# Side-chain replacements in a minibinder against an alphaproteobacterial toxin

The starting design was a 63-residue minibinder, modelled with its first and fourth helices against a helical face of the target, a toxin from Alphaproteobacteria.

Target sequence: MPYRLSQPARRDLDEIYIRGAELFGIAQADEYSAGMAQTLTFLASYPRAARERTEIVPPVRAHRYKAHVVIYRLAEDGILILRVRHGHEDWTSNPV

Starting design: MLSKLARRVLKKLMKYFPELNPFIEILDKNGTFSDEDFKELKEVDPYLYEVAKRFVEKAKRKQ

Folding the sequences together gives this model.
């Protein structure tokens, strides 16, 4: 099943790549980006891999990839990636 | 002239959207965007327009 990116999530991923390339160079940014893409594909294949966090408003599913947390929900034809937040952020107060 | 890093990053972000291919060609040919190129980019992808502006501003500060 494919995944879809919300516009905020697309921007999150682009900013992660830009910052990574500036700080660590293109090779490391490409590697991090490839691992993130594999993680998103995995979540699309196993949409319920992360439990739904009903305490959070709106309820979301969250899955960690290295320094970031992928925030997503189930959709009719797969998953929708809502945000990709840094793990040090207090994203539970404002997840989307 | 954008740095080699900036050009590679911009092209990486643009390559997944076919409508941005003309801007990849401009970067390959010219190494930067003219004012007219920026006007066109803003109409096609306002987000990547802002990203490209940031790289141009950063290049100006290094001079």
């Amino acid at each position: 099943m494919p995944y879809r990116l919300s516009q905020p999530a697309r921007r999150d991923l682009d900013e992660i790549y830009i910052r990574g390339a500036e700080l660590f160079g293109i090779a490391q940014a490409d590697e991090y980006s490839a691992g993130m893409a594999q993680t998103l594909t995995f979540l699309a294949s196993y949409p319920r891999a992360a439990r739904e966090r009903t305490e959070i408003v709106p309820p979301v599913r969250a899955h960690r990839y290295k320094a970031h947390v992928v925030i997503y929900r189930l959709a009719e034809d797969g998953i929708l990636i809502l945000r990709v937040r840094h793990g040090h952020e207090d994203w539970t107060s404002n997840p989307v | 002239m954008l740095s080699k890093l900036a050009r590679r990053v911009l092209k990486k972000l643009m390559k997944y959207f076919p409508e941005l291919n003309p801007f990849i060609e401009i970067l390959d040919k010219n190494g930067t965007f003219s004012d007219e190129d920026f006007k066109e980019l803003k109409e096609v992808d306002p987000y990547l327009y802002e990203v490209a502006k940031r790289f141009v501003e950063k290049a100006k500060r290094k001079q």

On binder helix 1, Leu5 lay against target Ala21 and Ile26, and Arg8 also met Ile26. Binder Val9 and Leu13 covered target Tyr17 and Ile18, with Leu13 reaching Asp14 too. Binder Lys12 rested on target Tyr17 and formed a salt bridge with Asp30. From the binder's loops, Phe17 touched target Arg10 and Asp45 paired with its charge.

On binder helix 4, Tyr47 lay against target Arg11 and Asp14 and hydrogen-bonded to Glu15. Binder Val51 met target Ile18, while binder Arg54 and Lys58 formed salt bridges with target Glu15 and Glu22, respectively.

All structures and binding effects here were computed, not measured, and may be mistaken. Each step modified the current lead, the best design up to that point, and was compared with it.

## 1. K58H

With K58H, predicted binding was greatly reduced. Lys58 on binder helix 4 had paired with target Glu22, and the variant could not be placed reliably on the target. Histidine is shorter and mostly neutral, but this step could not distinguish the loss of lysine from a problem with histidine itself.

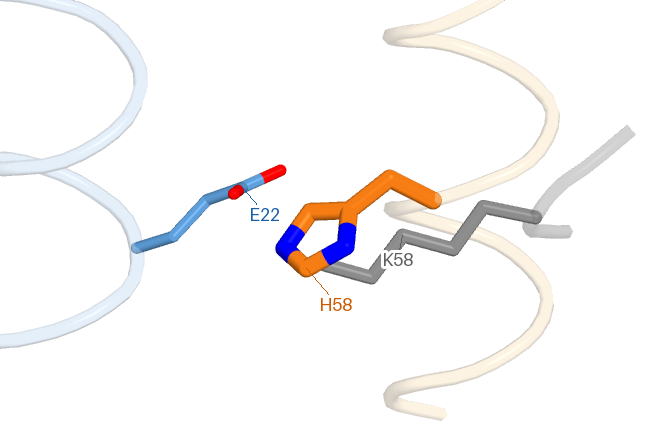
K58H near target Glu22, with the variant laid onto the earlier pose, the old side chain gray, the new one orange and the target residue blue. The close-ups each come from a single predicted structure, whose polar contacts are dashed; the description keeps to bonds found in a majority of the models.

## 2. L5R

The L5R variant was expected to be a weaker binder. Leu5 on binder helix 1 had covered target Ala21 and Ile26, whereas arginine left the binding position uncertain. A long, charged side chain probably suited this small nonpolar patch less well.

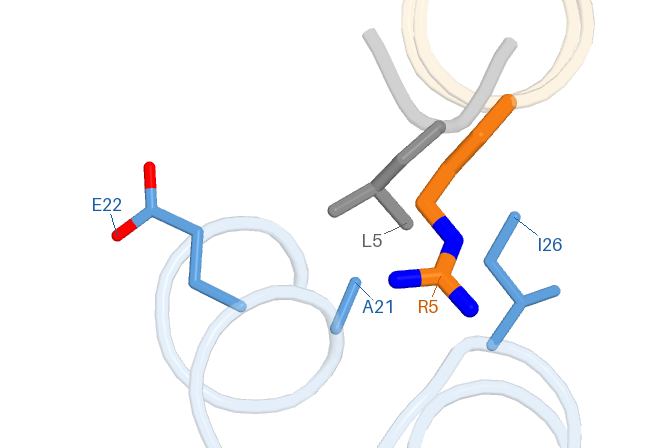
L5R beside target Ala21, Glu22 and Ile26.

## 3. F17V

F17V left predicted binding essentially unchanged and was not kept. The binder's loop residue Phe17 had rested against target Arg10, which the smaller valine only grazed. The aromatic contact therefore seemed to contribute little.

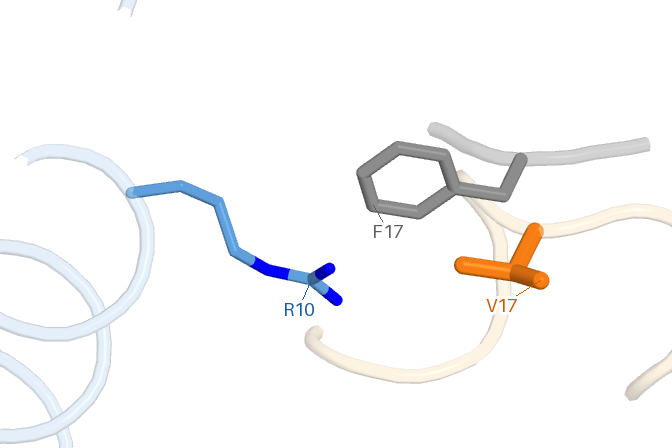
F17V beside target Arg10.

## 4. R54P

R54P sharply reduced predicted binding. Binder Arg54 had formed a salt bridge with target Glu15, and no dependable arrangement emerged for the variant. Proline removes the charge and lacks the backbone hydrogen used in helical bonding, so it may also have distorted binder helix 4.

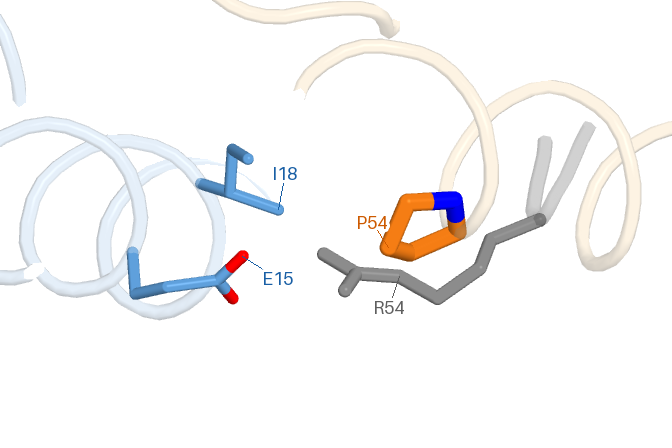
R54P laid onto the earlier pose, with target Glu15 and Ile18.

## 5. R54D

Predicted binding was reduced by R54D. An acid replaced the binder arginine that had paired with target Glu15, and the complex became uncertain. Repulsion between like charges was a plausible cause. The penalty was smaller than with proline, perhaps because aspartate disturbs a helix less.

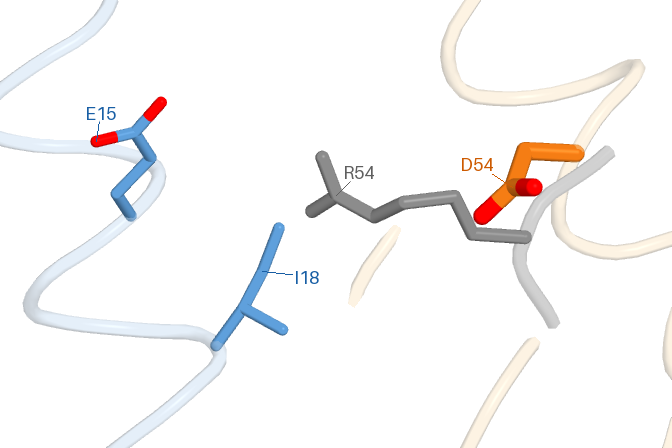
R54D near target Glu15 and Ile18.

## 6. R8Q

R8Q improved predicted binding, and the variant became the current lead. On binder helix 1, Gln8 lay against target Ile26 as Arg8 had, so the contacts did not explain the gain. A neutral side chain that still favors a helix may have been more comfortable beside that nonpolar residue.

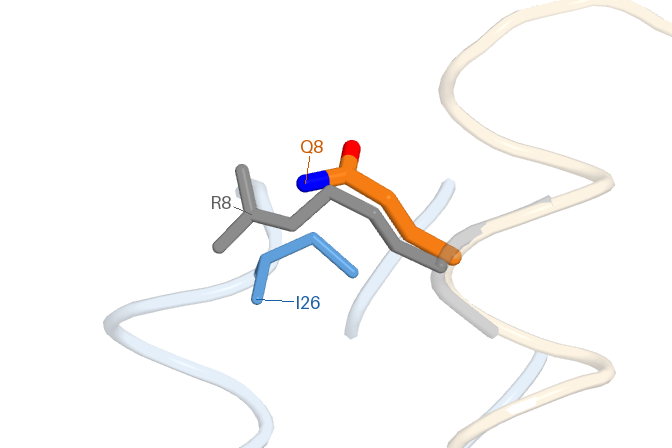
R8Q beside target Ile26.

## 7. Q8I

The Q8I variant was expected to be a much weaker binder, so Gln8 stayed. The binder's glutamine had touched target Ile26, but the isoleucine variant had no trustworthy placement. Although isoleucine looks like a natural partner for a nonpolar surface, its branch next to the backbone may have fitted this helical site poorly.

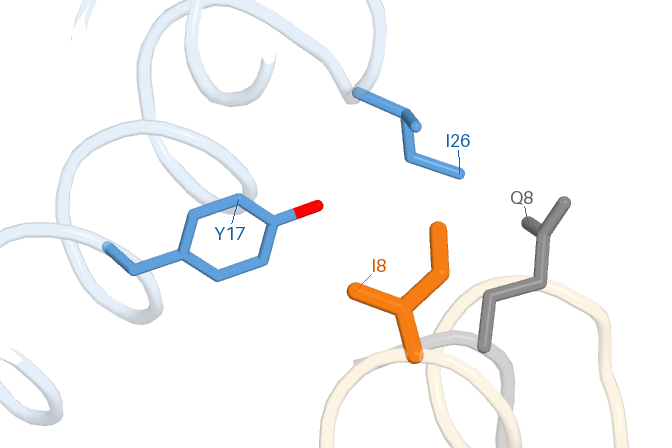
Q8I with target Tyr17 and Ile26.

## 8. V9I

With V9I, predicted binding was greatly improved, and the replacement joined R8Q in the current lead. Binder Ile9 kept valine's contacts with target Tyr17 and Ile18 and also reached Ala21, while binder Leu5 lost its contact with that alanine. One extra carbon probably filled the space between the helices more completely while preserving the nonpolar chemistry.

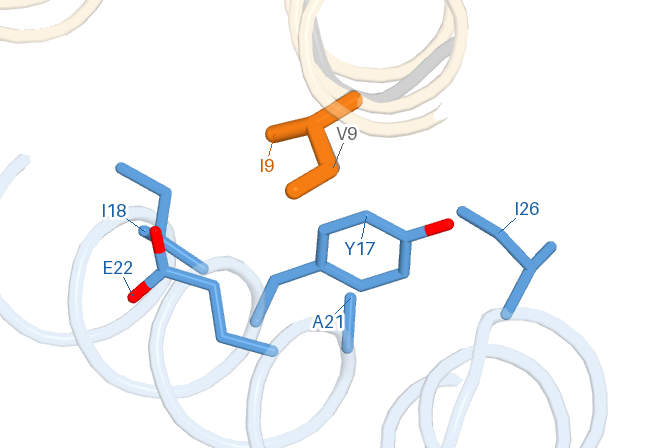
V9I among target Tyr17, Ile18, Ala21, Glu22 and Ile26.

## 9. K15S/Y47H

The K15S/Y47H variant was expected to be a stronger binder and became the current lead. Position 15 on binder helix 1 had no lasting target contact before or after. Binder Tyr47 had by then touched target Arg10, Arg11, Asp14 and Glu15. His47 kept the first three contacts, and the hydrogen bond moved from Glu15 to Asp14. Binder Phe55 also took over from Val51 against target Ile18.

The compact polar ring may have suited this charged patch, but neither replacement was tested alone, so the gain belonged to the pair.

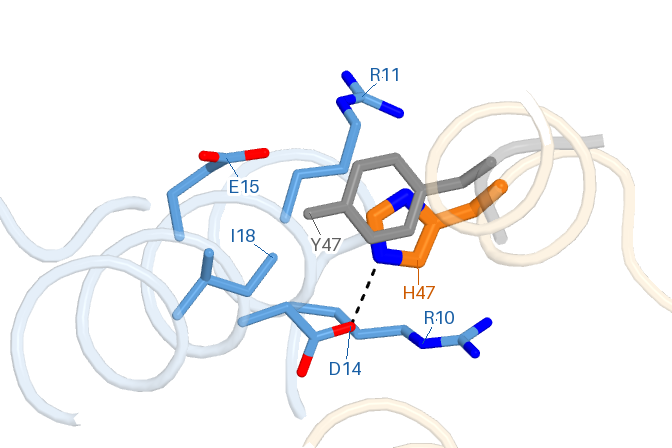
Y47H with target Arg10, Arg11, Asp14, Glu15 and Ile18.

## 10. Q8I

Applied to the updated lead, Q8I again greatly reduced predicted binding. Binder Gln8 had still rested on target Ile26, and isoleucine once more left the complex unresolved. The same result in two backgrounds suggested a problem local to this position.

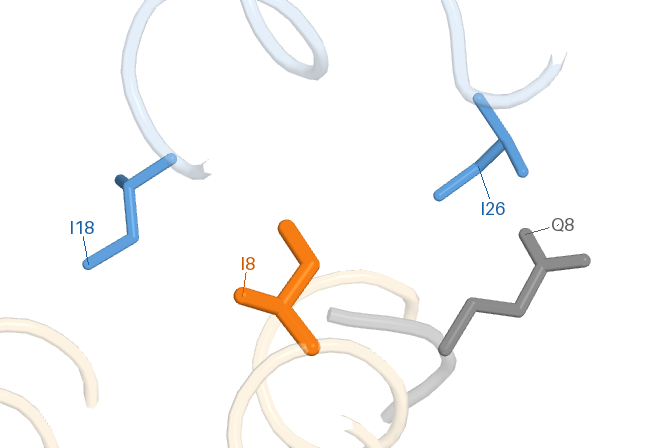
Q8I laid onto the earlier pose, with target Ile18 and Ile26.

## 11. K58A

Predicted binding was about unchanged by K58A, and the current lead kept Lys58. Binder Ala58 lost the salt bridge to target Glu22 and made no consistent contact in its place. The bridge thus appeared dispensable here. The large penalty in step 1 may have reflected histidine itself or the earlier background.

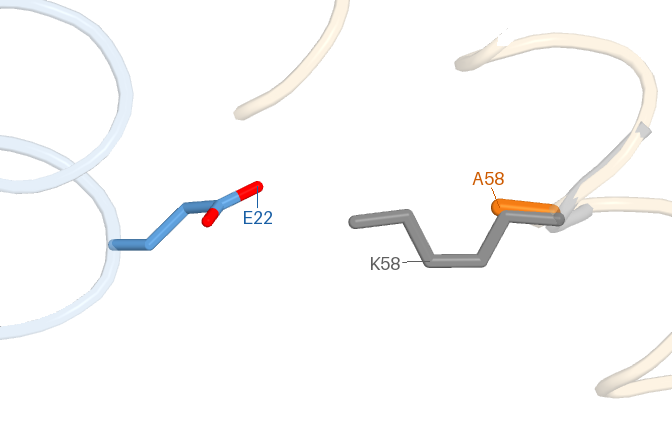
K58A near target Glu22.

## 12. F17E/A59E

F17E/A59E left predicted binding roughly unchanged, and neither replacement was carried forward. Binder Glu17 gave up phenylalanine's contact with target Arg10 and formed no lasting salt bridge despite its opposite charge. Position 59 on binder helix 4 had no regular target partner as either alanine or glutamate.

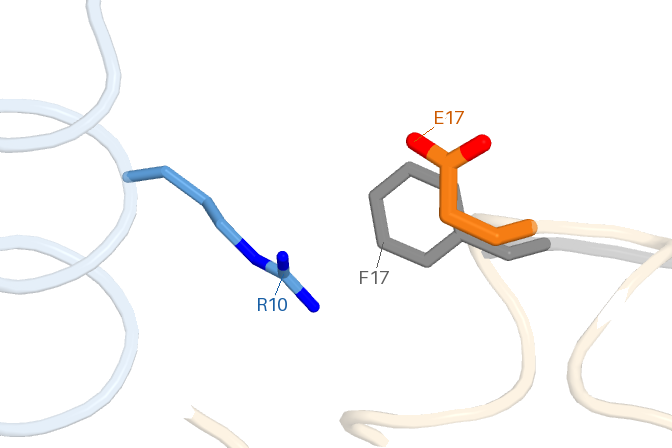
F17E near target Arg10.

## 13. F17S/H47F

The F17S/H47F variant was expected to be a weaker binder. Binder Ser17 lost the loop's contact with target Arg10. Binder Phe47 touched target Arg11, Asp14 and Glu15 but lacked histidine's contact with Arg10 and hydrogen bond to Asp14. Binder Val51 regained its contact with target Ile18.

Since position 17 had tolerated other changes, a nonpolar ring among charged residues was the likelier cause, although serine could not be excluded.

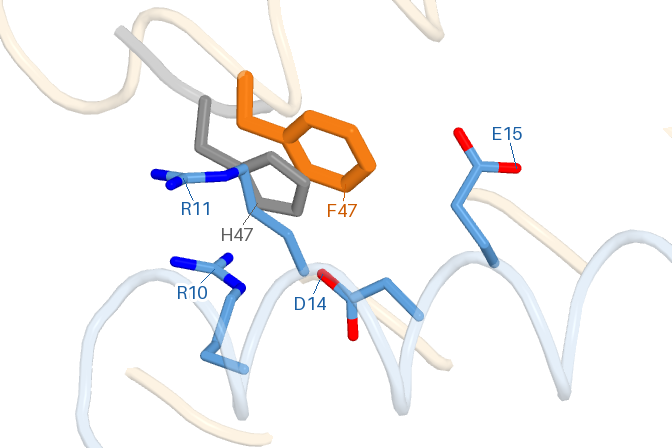
H47F with target Arg10, Arg11, Asp14 and Glu15.

## 14. Q8V/H47W

Q8V/H47W reduced predicted binding by a large margin. Binder Val8 still touched target Ile26, and binder Trp47 met target Arg10, Arg11 and Glu15 while keeping the hydrogen bond to Asp14. Binder Phe55, however, lost its contact with target Ile18.

So much survived that the contacts hardly explained the size of the drop. Valine branches next to the backbone as isoleucine does, and tryptophan's bulk may have displaced binder helix 4, but their effects were not separated.

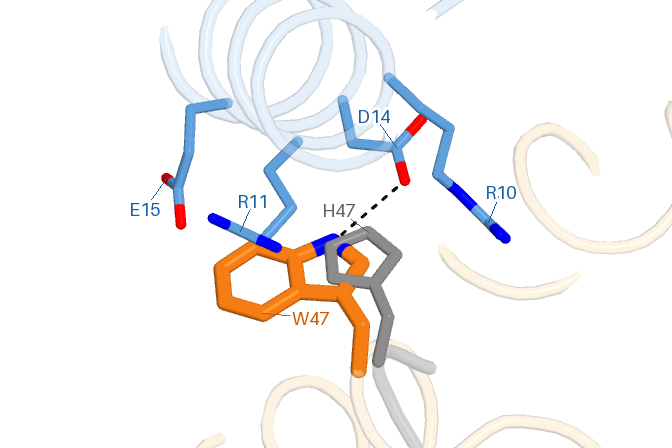
H47W with target Arg10, Arg11, Asp14 and Glu15.

## 15. L5A/K12L

For L5A/K12L, predicted binding was greatly reduced. In the current lead, binder Leu5 had covered target Ala21, Glu22 and Ile26, while binder Lys12 had lain on target Tyr17 and paired with Asp30. The variant could not be positioned with confidence. Less nonpolar coverage, the missing charge or both may have loosened binder helix 1.

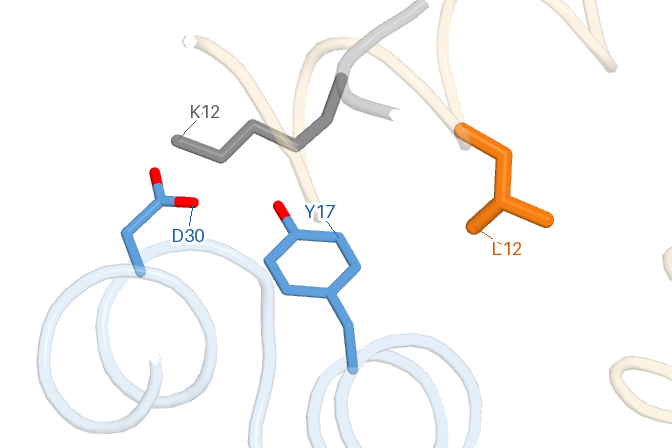
K12L, with the variant laid onto the earlier pose, beside target Tyr17 and Asp30.

## 16. F17Y

With F17Y, predicted binding was effectively unchanged, so Phe17 stayed. The binder's new tyrosine preserved the ring contact with target Arg10 and added a hydrogen bond to it. That bond may merely have replaced bonds to water, in keeping with this loop position's apparent indifference.

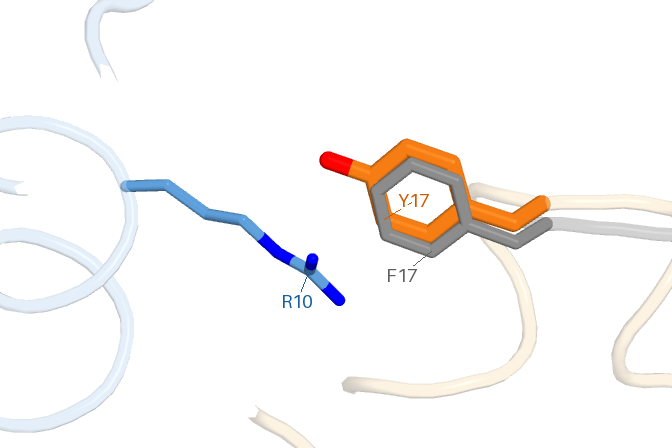
F17Y beside target Arg10.

## 17. K12L

The variant with K12L alone was expected to be a much weaker binder. Binder Leu12 kept neither lysine's contact with target Tyr17 nor its salt bridge with Asp30. The binder also shifted, its Ile9 losing target Ile18 and its Leu13 losing target Tyr17.

Lysine's long carbon chain and charged tip probably held helix 1 in register. This replacement was enough for a large predicted loss, leaving the role of L5A in step 15 unknown.

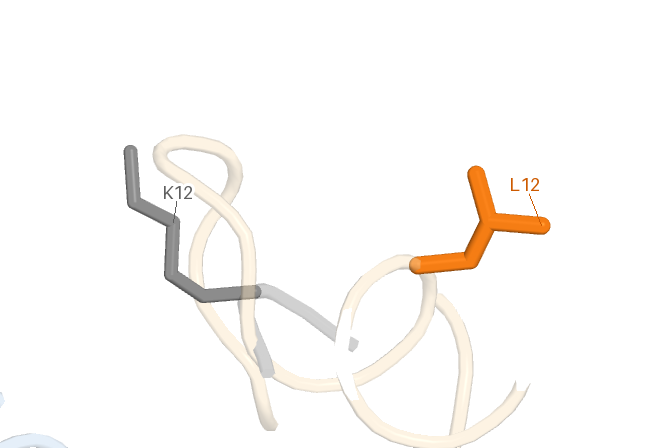
K12L, with the old binder laid onto the new pose and no target residue close enough to be drawn.

## The final design

The best design was the lead from step 9, carrying R8Q/V9I/K15S/Y47H. It was expected to be a much stronger binder than the start, and its interface was modelled with confidence.

Final design: MLSKLARQILKKLMSYFPELNPFIEILDKNGTFSDEDFKELKEVDPHLYEVAKRFVEKAKRKQ

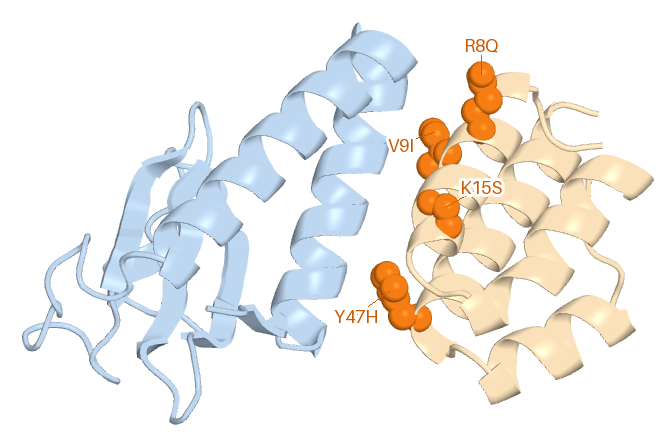
The whole final complex, with the target pale blue, the binder pale orange and the side chains that differ from the start as orange spheres.

## What this target wants from a binder

The predictions favored close nonpolar coverage of target Tyr17, Ile18, Ala21 and Ile26. Binder Leu5, Ile9, Leu13 and Phe55 supplied it, and isoleucine at position 9 gave the largest gain from a single replacement. Next door, binder position 8 did best with neutral, flexible glutamine.

Around that patch, the predictions favored positive side chains facing the target's acids, especially binder Lys12 opposite target Asp30 and binder Arg54 opposite target Glu15. At binder position 47, designs with histidine's small polar ring beside target Asp14 fared best, although every change there came with another. Binder Asp45 paired with target Arg10 but, like binder Leu13 and Phe55, was never varied. Binder position 17 was tolerant, and position 58 accepted alanine.

On the binder, the predictions argued against arginine at position 5, isoleucine and possibly valine at 8, leucine at 12, proline or aspartate at 54, and histidine at 58. More tentatively, they also disfavored phenylalanine or tryptophan at 47.